Client: Which surface of the target does this binder cover?

Consultant: A largely helical face of the anti-sigma F factor antagonist from Bacillota, together with neighbouring loops. Hydrophobic side chains and small residues lie there among charged ones. Nothing has been assayed: the structures and all effects on binding are a model's predictions.

Client: Here is the target sequence: MEIDLKVIRNTLVVKISGELDLLVAEKLRREIDSKIQSQQVKNLVLNLEKVSFIDSSGLGVIIGRYKRMNAENGRMYIVGASPAVEKILIFSGINKLVPLYRSEQDIINI

The starting design is a 93-residue minibinder: SPPVRTVKDVAELLIELAKRLQEGASLEEVIEELEEKLKDAEEEGKEEVYRLLKIFIDDLEEFLIDSEDTEEDRQIVAAYLEGSAYVLRRRNQ

Here is the predicted structure of the unmutated complex.
């Protein structure tokens, strides 16, 4: 299973395995947006601990969902990025928009 | 503007567009240039370049639904463009 979505109260946790590429990104957009539309999602958590690589489509998913959560007065978080993935997130400046944590348990204010 | 015929050219275009945004270019101008290069790639049979540009255009159109071309929106798009260029250069030539 490449994508797992779980909603607990107002937090949607999305865990991704493998490469975050075009096909995965398309599925992520649909499934995340469906949950946001059907439930009161105030926190979106992307768990990247099993993500080996992220391409531009993956960056697009992150930024697009950040913008959507921001427009709905929600919050977005990223957890578990490997050193390689974290470097991509930092060089693109995404870390200035979306907080990066080591694990889901480390997120404050959830 | 320089022709965009290779993946390396795409990465360089993205960096230049991010710089233009930081210098005050509009989001519409960035999308229009990407669309111009998309048309060029189609006419020249540059399938890999076409596919990459299409991805970027589609992402930007999603980001910018209901956009008012704010400074925050331009910063978000610049981040996306710079990050995508970084990934293209590392994944390969």
């Amino acid at each position: 299973m490449e994508i797992d979505l779980k909603v607990i109260r107002n937090t949607l946790v999305v865990k991704i395995s493998g490469e975050l590429d075009l096909l995965v990104a398309e599925k992520l957009r649909r499934e995340i947006d469906s949950k946001i539309q059907s439930q009161q999602v105030k926190n979106l958590v992307l768990n990247l601990e099993k993500v080996s690589f992220i391409d531009s489509s993956g960056l697009g998913v992150i930024i697009g969902r950040y913008k959507r959560m921001n427009a709905e007065n929600g919050r977005m978080y990223i957890v578990g990025a490997s050193p390689a993935v974290e470097k991509i997130l930092i060089f693109s400046g995404i870390n200035k928009l979306v907080p990066l944590y080591r694990s889901e348990q480390d997120i404050i204010n959830i | 503007s320089p022709p965009v015929r290779t993946v390396k050219d795409v990465a360089e275009l993205l960096i230049e567009l991010a710089k233009r945004l930081q210098e005050g270019a509009s989001l519409e101008e960035v999308i229009e240039e990407l669309e111009e290069k998309l048309k060029d790639a189609e006419e020249e049979g540059k399938e890999e370049v076409y596919r990459l540009l299409k991805i970027f255009i589609d992402d930007l159109e999603e980001f910018l639904i209901d956009s008012e071309d704010t400074e925050e929106d331009r910063q978000i798009v610049a981040a996306y463009l710079e990050g995508s260029a970084y990934v293209l250069r590392r994944r390969n030539q």

How do they meet?

Consultant: Through the binder's helices 3 and 4. Binder F63, I76 and Y80 gather around target I63, while binder Y86 and V87 rest on target I88. Salt bridges link the binder to target E19, R29, R65 and K67.

Client: The first trial is I76Y, in helix 4. How does it fare?

Consultant: It ranks far lower than the start. Binder I76 lies against target I63, Y66 and L97, and tyrosine keeps those neighbours while adding target K67. The contacts alone don't explain the drop, though the larger, more polar ring may fit poorly.

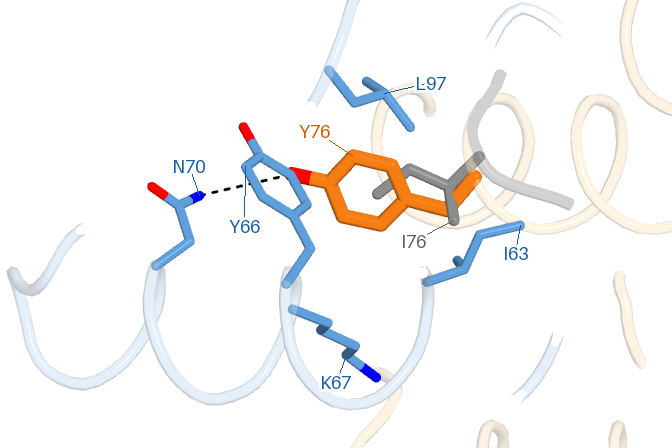
I76Y near target I63, Y66, K67 and L97, with the old side chain gray, the new one orange and target residues blue. These views use one predicted model apiece and draw its polar contacts as dashes; a bond that most other predictions lack is treated as absent in the text.

Client: What about Y80K, a turn further along?

Consultant: Predicted binding is greatly reduced. The tyrosine covers target L59, G60 and I63, whereas the lysine variant cannot be placed reliably. A flexible, charged chain is probably a poor substitute for a ring on that nonpolar patch.

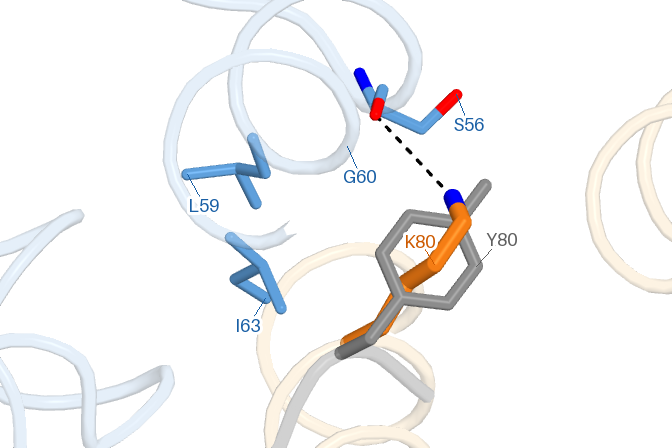
Y80K beside target S56, L59, G60 and I63.

Client: And reversing a charge in helix 3 with E62R?

Consultant: That comes out behind in the prediction. The glutamate forms salt bridges with target R29 and R65, despite sitting near target D33. Arginine loses those bridges and brings its positive charge against R29, a likely source of repulsion. Binder F63 also loses contact with target I63.

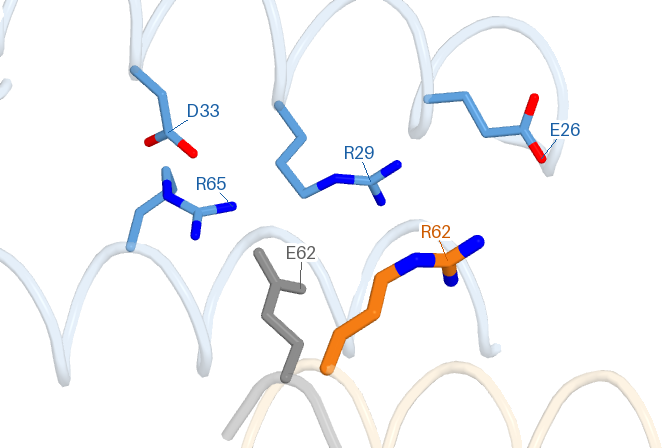
E62R with target E26, R29, D33 and R65.

Client: What does F63R do next door?

Consultant: By the model, it is far less likely to bind. The phenylalanine lies across target G60, I63 and G64, with a backbone hydrogen bond to target K67. With arginine, no dependable arrangement emerges. Glycines and isoleucine presumably offer little to compensate for burying a charge.

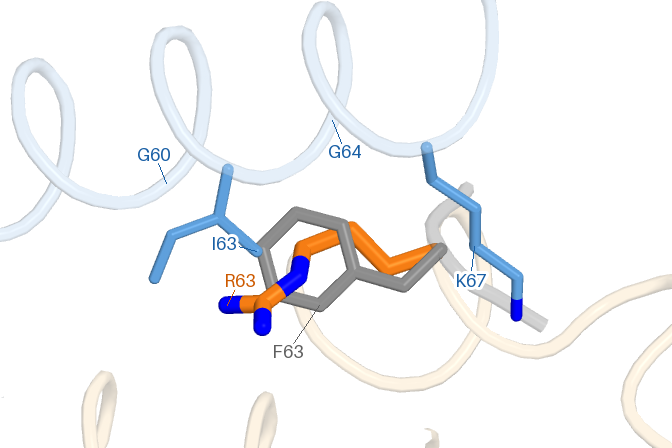
F63R facing target G60, I63, G64 and K67.

Client: How do D73S and G83D do together in helix 4?

Consultant: The pair ranks far lower. Binder D73 has a salt bridge to target K67, and binder G83 just grazes target L59 and S92. The variant's placement is uncertain. Removing the bridge or crowding an aspartate into the glycine's space could matter, but this trial cannot separate them.

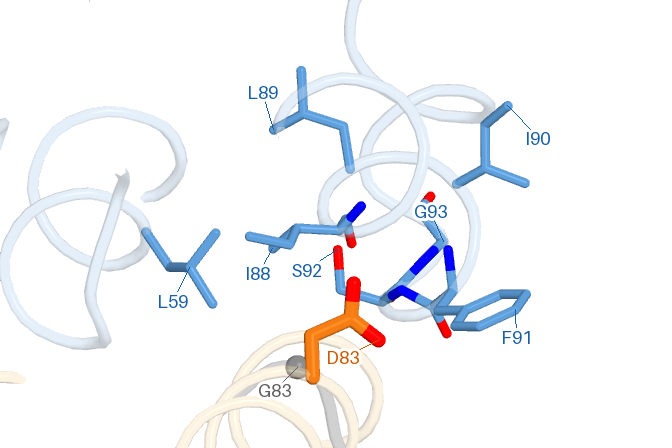
G83D, laid onto the earlier design's pose, near target L59, I88, F91 and S92.

Client: And I55F in helix 3 with Y86I in helix 4?

Consultant: They fall far behind in the prediction. Beforehand, binder I55 only brushes target L22, S56 and S57, while binder Y86 rests on target I88 and F91. Afterwards there is no trustworthy pose, and neither mutation can be blamed individually.

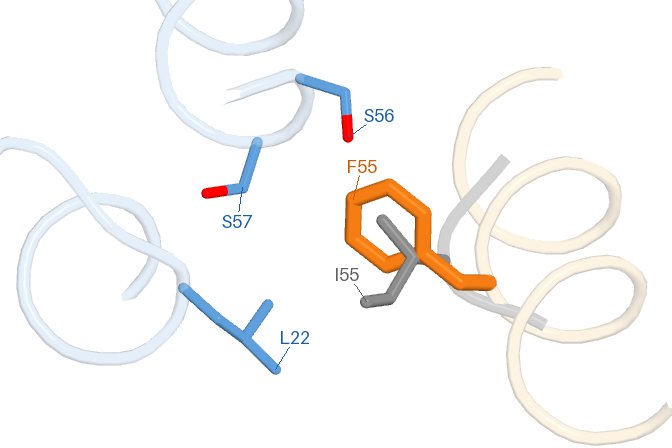
I55F next to target L22, S56 and S57.

Client: What happens with F63L?

Consultant: Predicted binding is greatly improved, making this the best design so far. Leucine keeps the packing against target I63 and the backbone hydrogen bond to target K67, but leaves target G60 and G64. Binder D59 trades its salt bridge with target R29 for packing and a hydrogen bond with target S57. Binder E62 is no longer close to target D33, and binder Y80 leaves target L59. A smaller hydrophobic residue may let helix 3 settle more comfortably. F63L is carried forward.

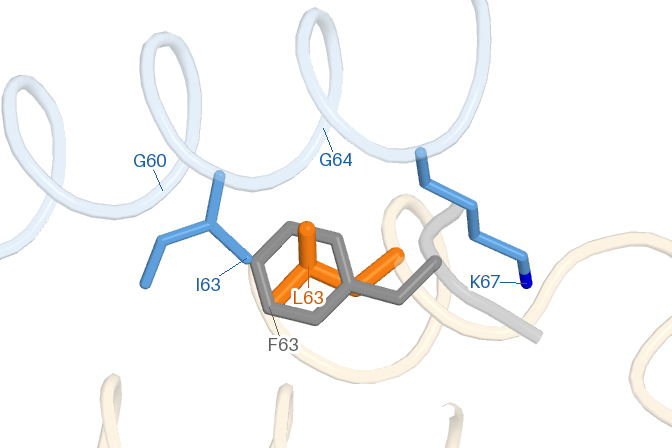
F63L among target G60, I63, G64 and K67.

Client: On that background, how does Y86E do?

Consultant: The modelled interface deteriorates sharply. Here the tyrosine spans target K87, I88 and F91, and glutamate retains only F91. Binder R90 gains contact with target I88, and binder E62 a salt bridge to target R29, but these apparently cannot replace the ring's broad coverage.

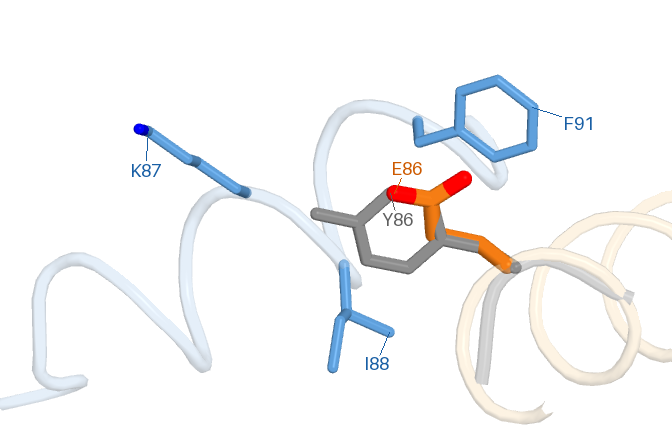
Y86E alongside target K87, I88 and F91.

Client: What about A79Y with R90L, both in helix 4?

Consultant: They come out ahead in the prediction, and both join F63L in the best design so far. Binder A79 hardly reaches target I63 and S92, whereas tyrosine lies against target S92, G93 and L97. Binder R90 only skims target A84, whereas leucine meets target F53 and I88. Binder Y86 loses target K87. Wider packing plausibly explains the gain, though each mutation's share is unknown.

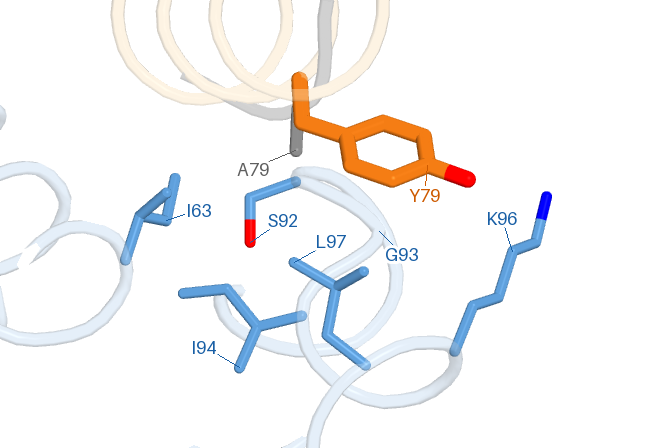
A79Y with target I63, S92, G93, K96 and L97.

Client: How about R51K in helix 3 plus D73N?

Consultant: Predicted binding is essentially unchanged, so neither is kept. Binder position 51 has no lasting target contact either way. Asparagine turns the salt bridge with target K67 into a hydrogen bond. That lysine also gains a hydrogen bond from binder S67, and packing from binder L63 in place of the backbone bond, which may compensate.

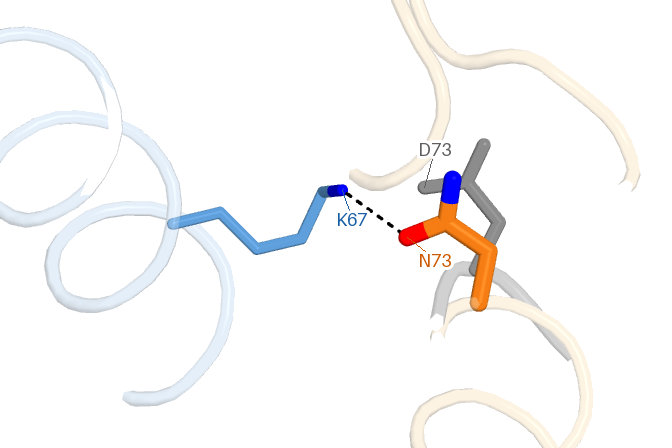
D73N beside target K67.

Client: And R51K alone?

Consultant: It ranks about level and is not adopted. Neither arginine nor lysine steadily engages the target, and the positive charge is preserved.

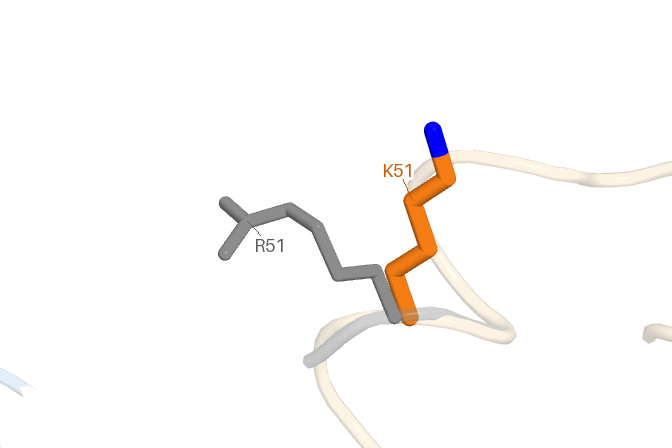
R51K, with no target residue close enough to draw.

Client: What comes of I55T with E72W in helix 4?

Consultant: By the model, the design is about as likely to bind, and both are left out. Threonine gives up the isoleucine's packing against target L22 and only grazes target S56 and S57. Tryptophan exchanges the glutamate's hydrogen bond to target N70 for packing against target Y66 and L97. A gain may offset a loss, or both changes may matter little.

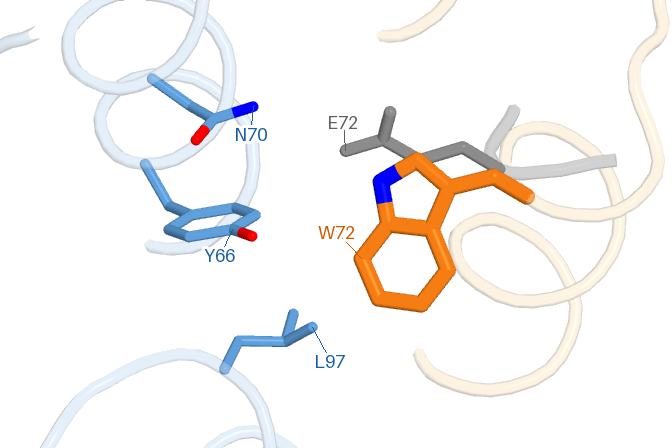
E72W near target Y66, N70 and L97.

Client: And G83K combined with L90F?

Consultant: That ranks far below the best design so far. Binder G83 sits just at target L59 and S92, and binder L90 against target F53 and I88, but the variant has no reliable placement. Both mutations add bulk, so either could disturb the fit.

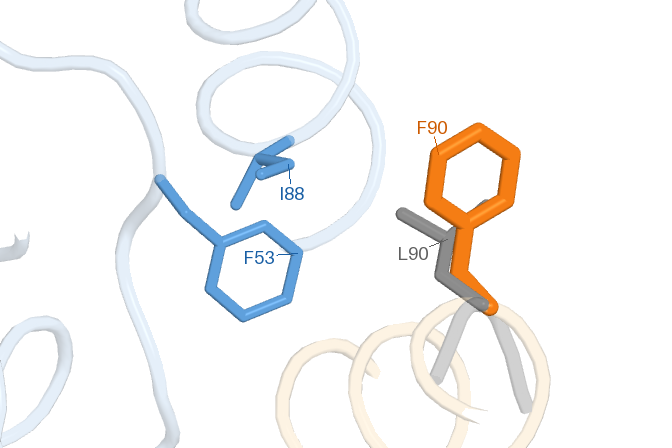
L90F, laid onto the earlier design's pose, with target F53 and I88.

Client: What does Y79Q do?

Consultant: Predicted binding is strongly reduced. Glutamine keeps target G93 and hydrogen-bonds to target K96, but loses the ring's packing against target S92 and L97. Elsewhere, binder I76 shifts from target I63 to L97, and binder D59 from target S57 to R29. The ring seems to help seat the binder in a way a new polar contact cannot.

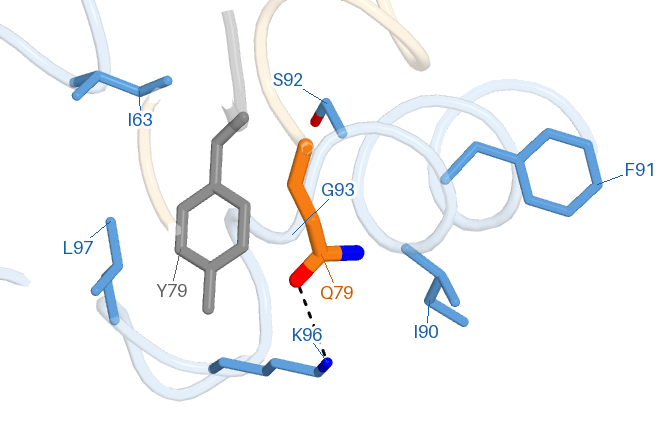
Y79Q among target S92, G93, K96 and L97.

Client: How does G83A fare?

Consultant: It comes out far behind in the prediction. Where glycine makes only glancing contact, alanine presses on target S92. Binder Y80 gains target L59 and I63, but binder I76 loses target I63 and K67, and binder Y79 loses target L97. This suggests that even a methyl group changes how helix 4 lies.

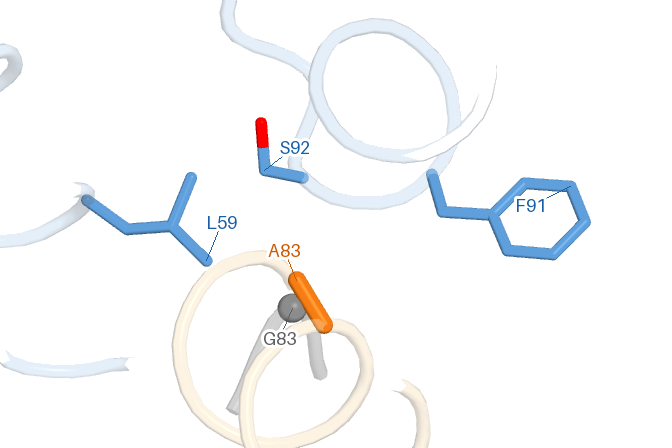
G83A facing target L59, F91 and S92.

Client: And G83L?

Consultant: It is much less likely to bind, by the model. The glycine's close approach to target L59 and S92 gives way to an uncertain pose. Together with alanine, and the paired trials containing aspartate and lysine, this points to a lack of room for a side chain.

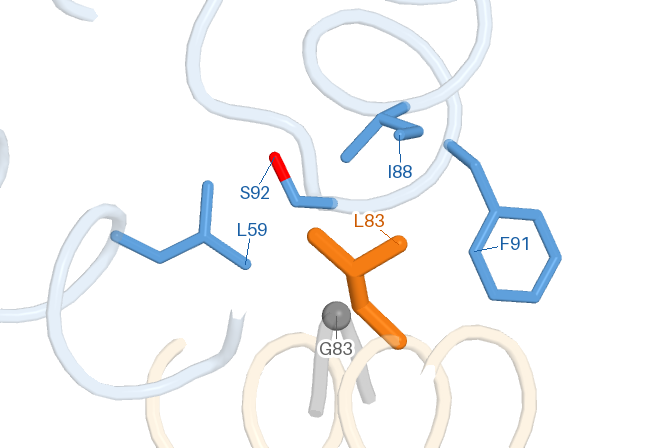
G83L near target L59, I88, F91 and S92.

Client: What about L63S with I76V?

Consultant: The modelled interface deteriorates. Serine hydrogen-bonds to target R29, giving up the leucine's contacts with target I63 and K67, which binder L64 takes over. Valine scarcely reaches target I63 and loses target K67. Binder E62 also loses its salt bridge to target R65. Thinner packing around target I63 is a plausible cause, but the mutations are not tested separately.

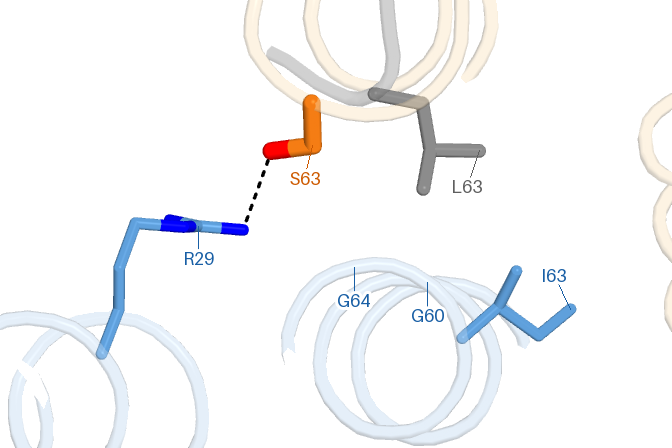
L63S with target R29, G60, I63 and G64.

Client: And F56R in helix 3 with D73S?

Consultant: Predicted binding stays about the same, and the pair is not kept. Arginine only brushes target S56, where phenylalanine packs, and serine drops the salt bridge to target K67. Meanwhile binder S67 hydrogen-bonds to that lysine, and binder V87 gains target S56 and L59. The bridge looks dispensable here, which makes G83D the likelier problem in the earlier pairing with D73S.

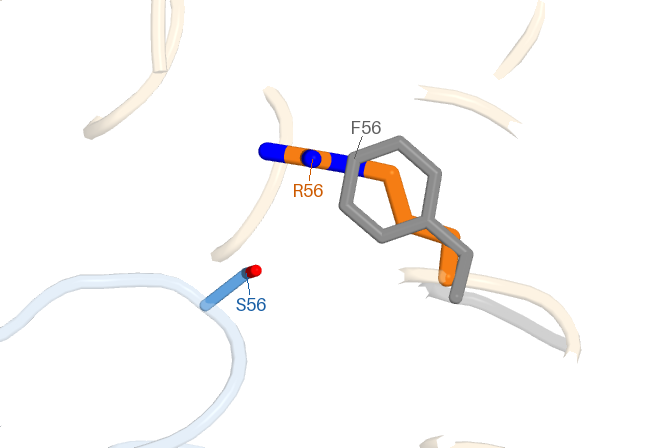
F56R beside target S56.

Client: Which design is best overall?

Consultant: The one carrying F63L, A79Y and R90L. It ranks far higher than the start, and its interface is predicted with confidence. Its sequence is: SPPVRTVKDVAELLIELAKRLQEGASLEEVIEELEEKLKDAEEEGKEEVYRLLKIFIDDLEELLIDSEDTEEDRQIVAYYLEGSAYVLRLRNQ

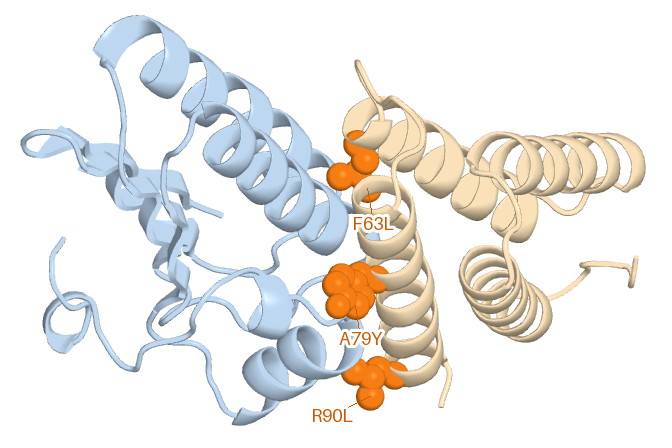
The whole final complex, with the target pale blue, the binder pale orange and side chains that differ from the start as orange spheres.

Client: So what does this target want from a binder?

Consultant: The predictions favor hydrophobic side chains of well-matched size. Around target I63, that means leucine at binder position 63 and isoleucine at 76. Along helix 4, they favor tyrosines: at 79 over target S92, G93 and L97, at 80 over target S56 and G60, and at 86 over target I88 and F91. Binder V87 and L90 cover target F53 and I88, though L90's own contribution is not isolated. Binder position 83 is best left as glycine, and 62 as glutamate near target R29 and R65.

Binder positions 51, 55, 56, 72 and 73 tolerate some substitutions, mostly tried in pairs. What the predictions say to avoid is a side chain at binder position 83, a positive charge at 62 or 63, a bulky ring at 63 or 76, and charged or polar chains in place of the tyrosines at 79, 80 and 86.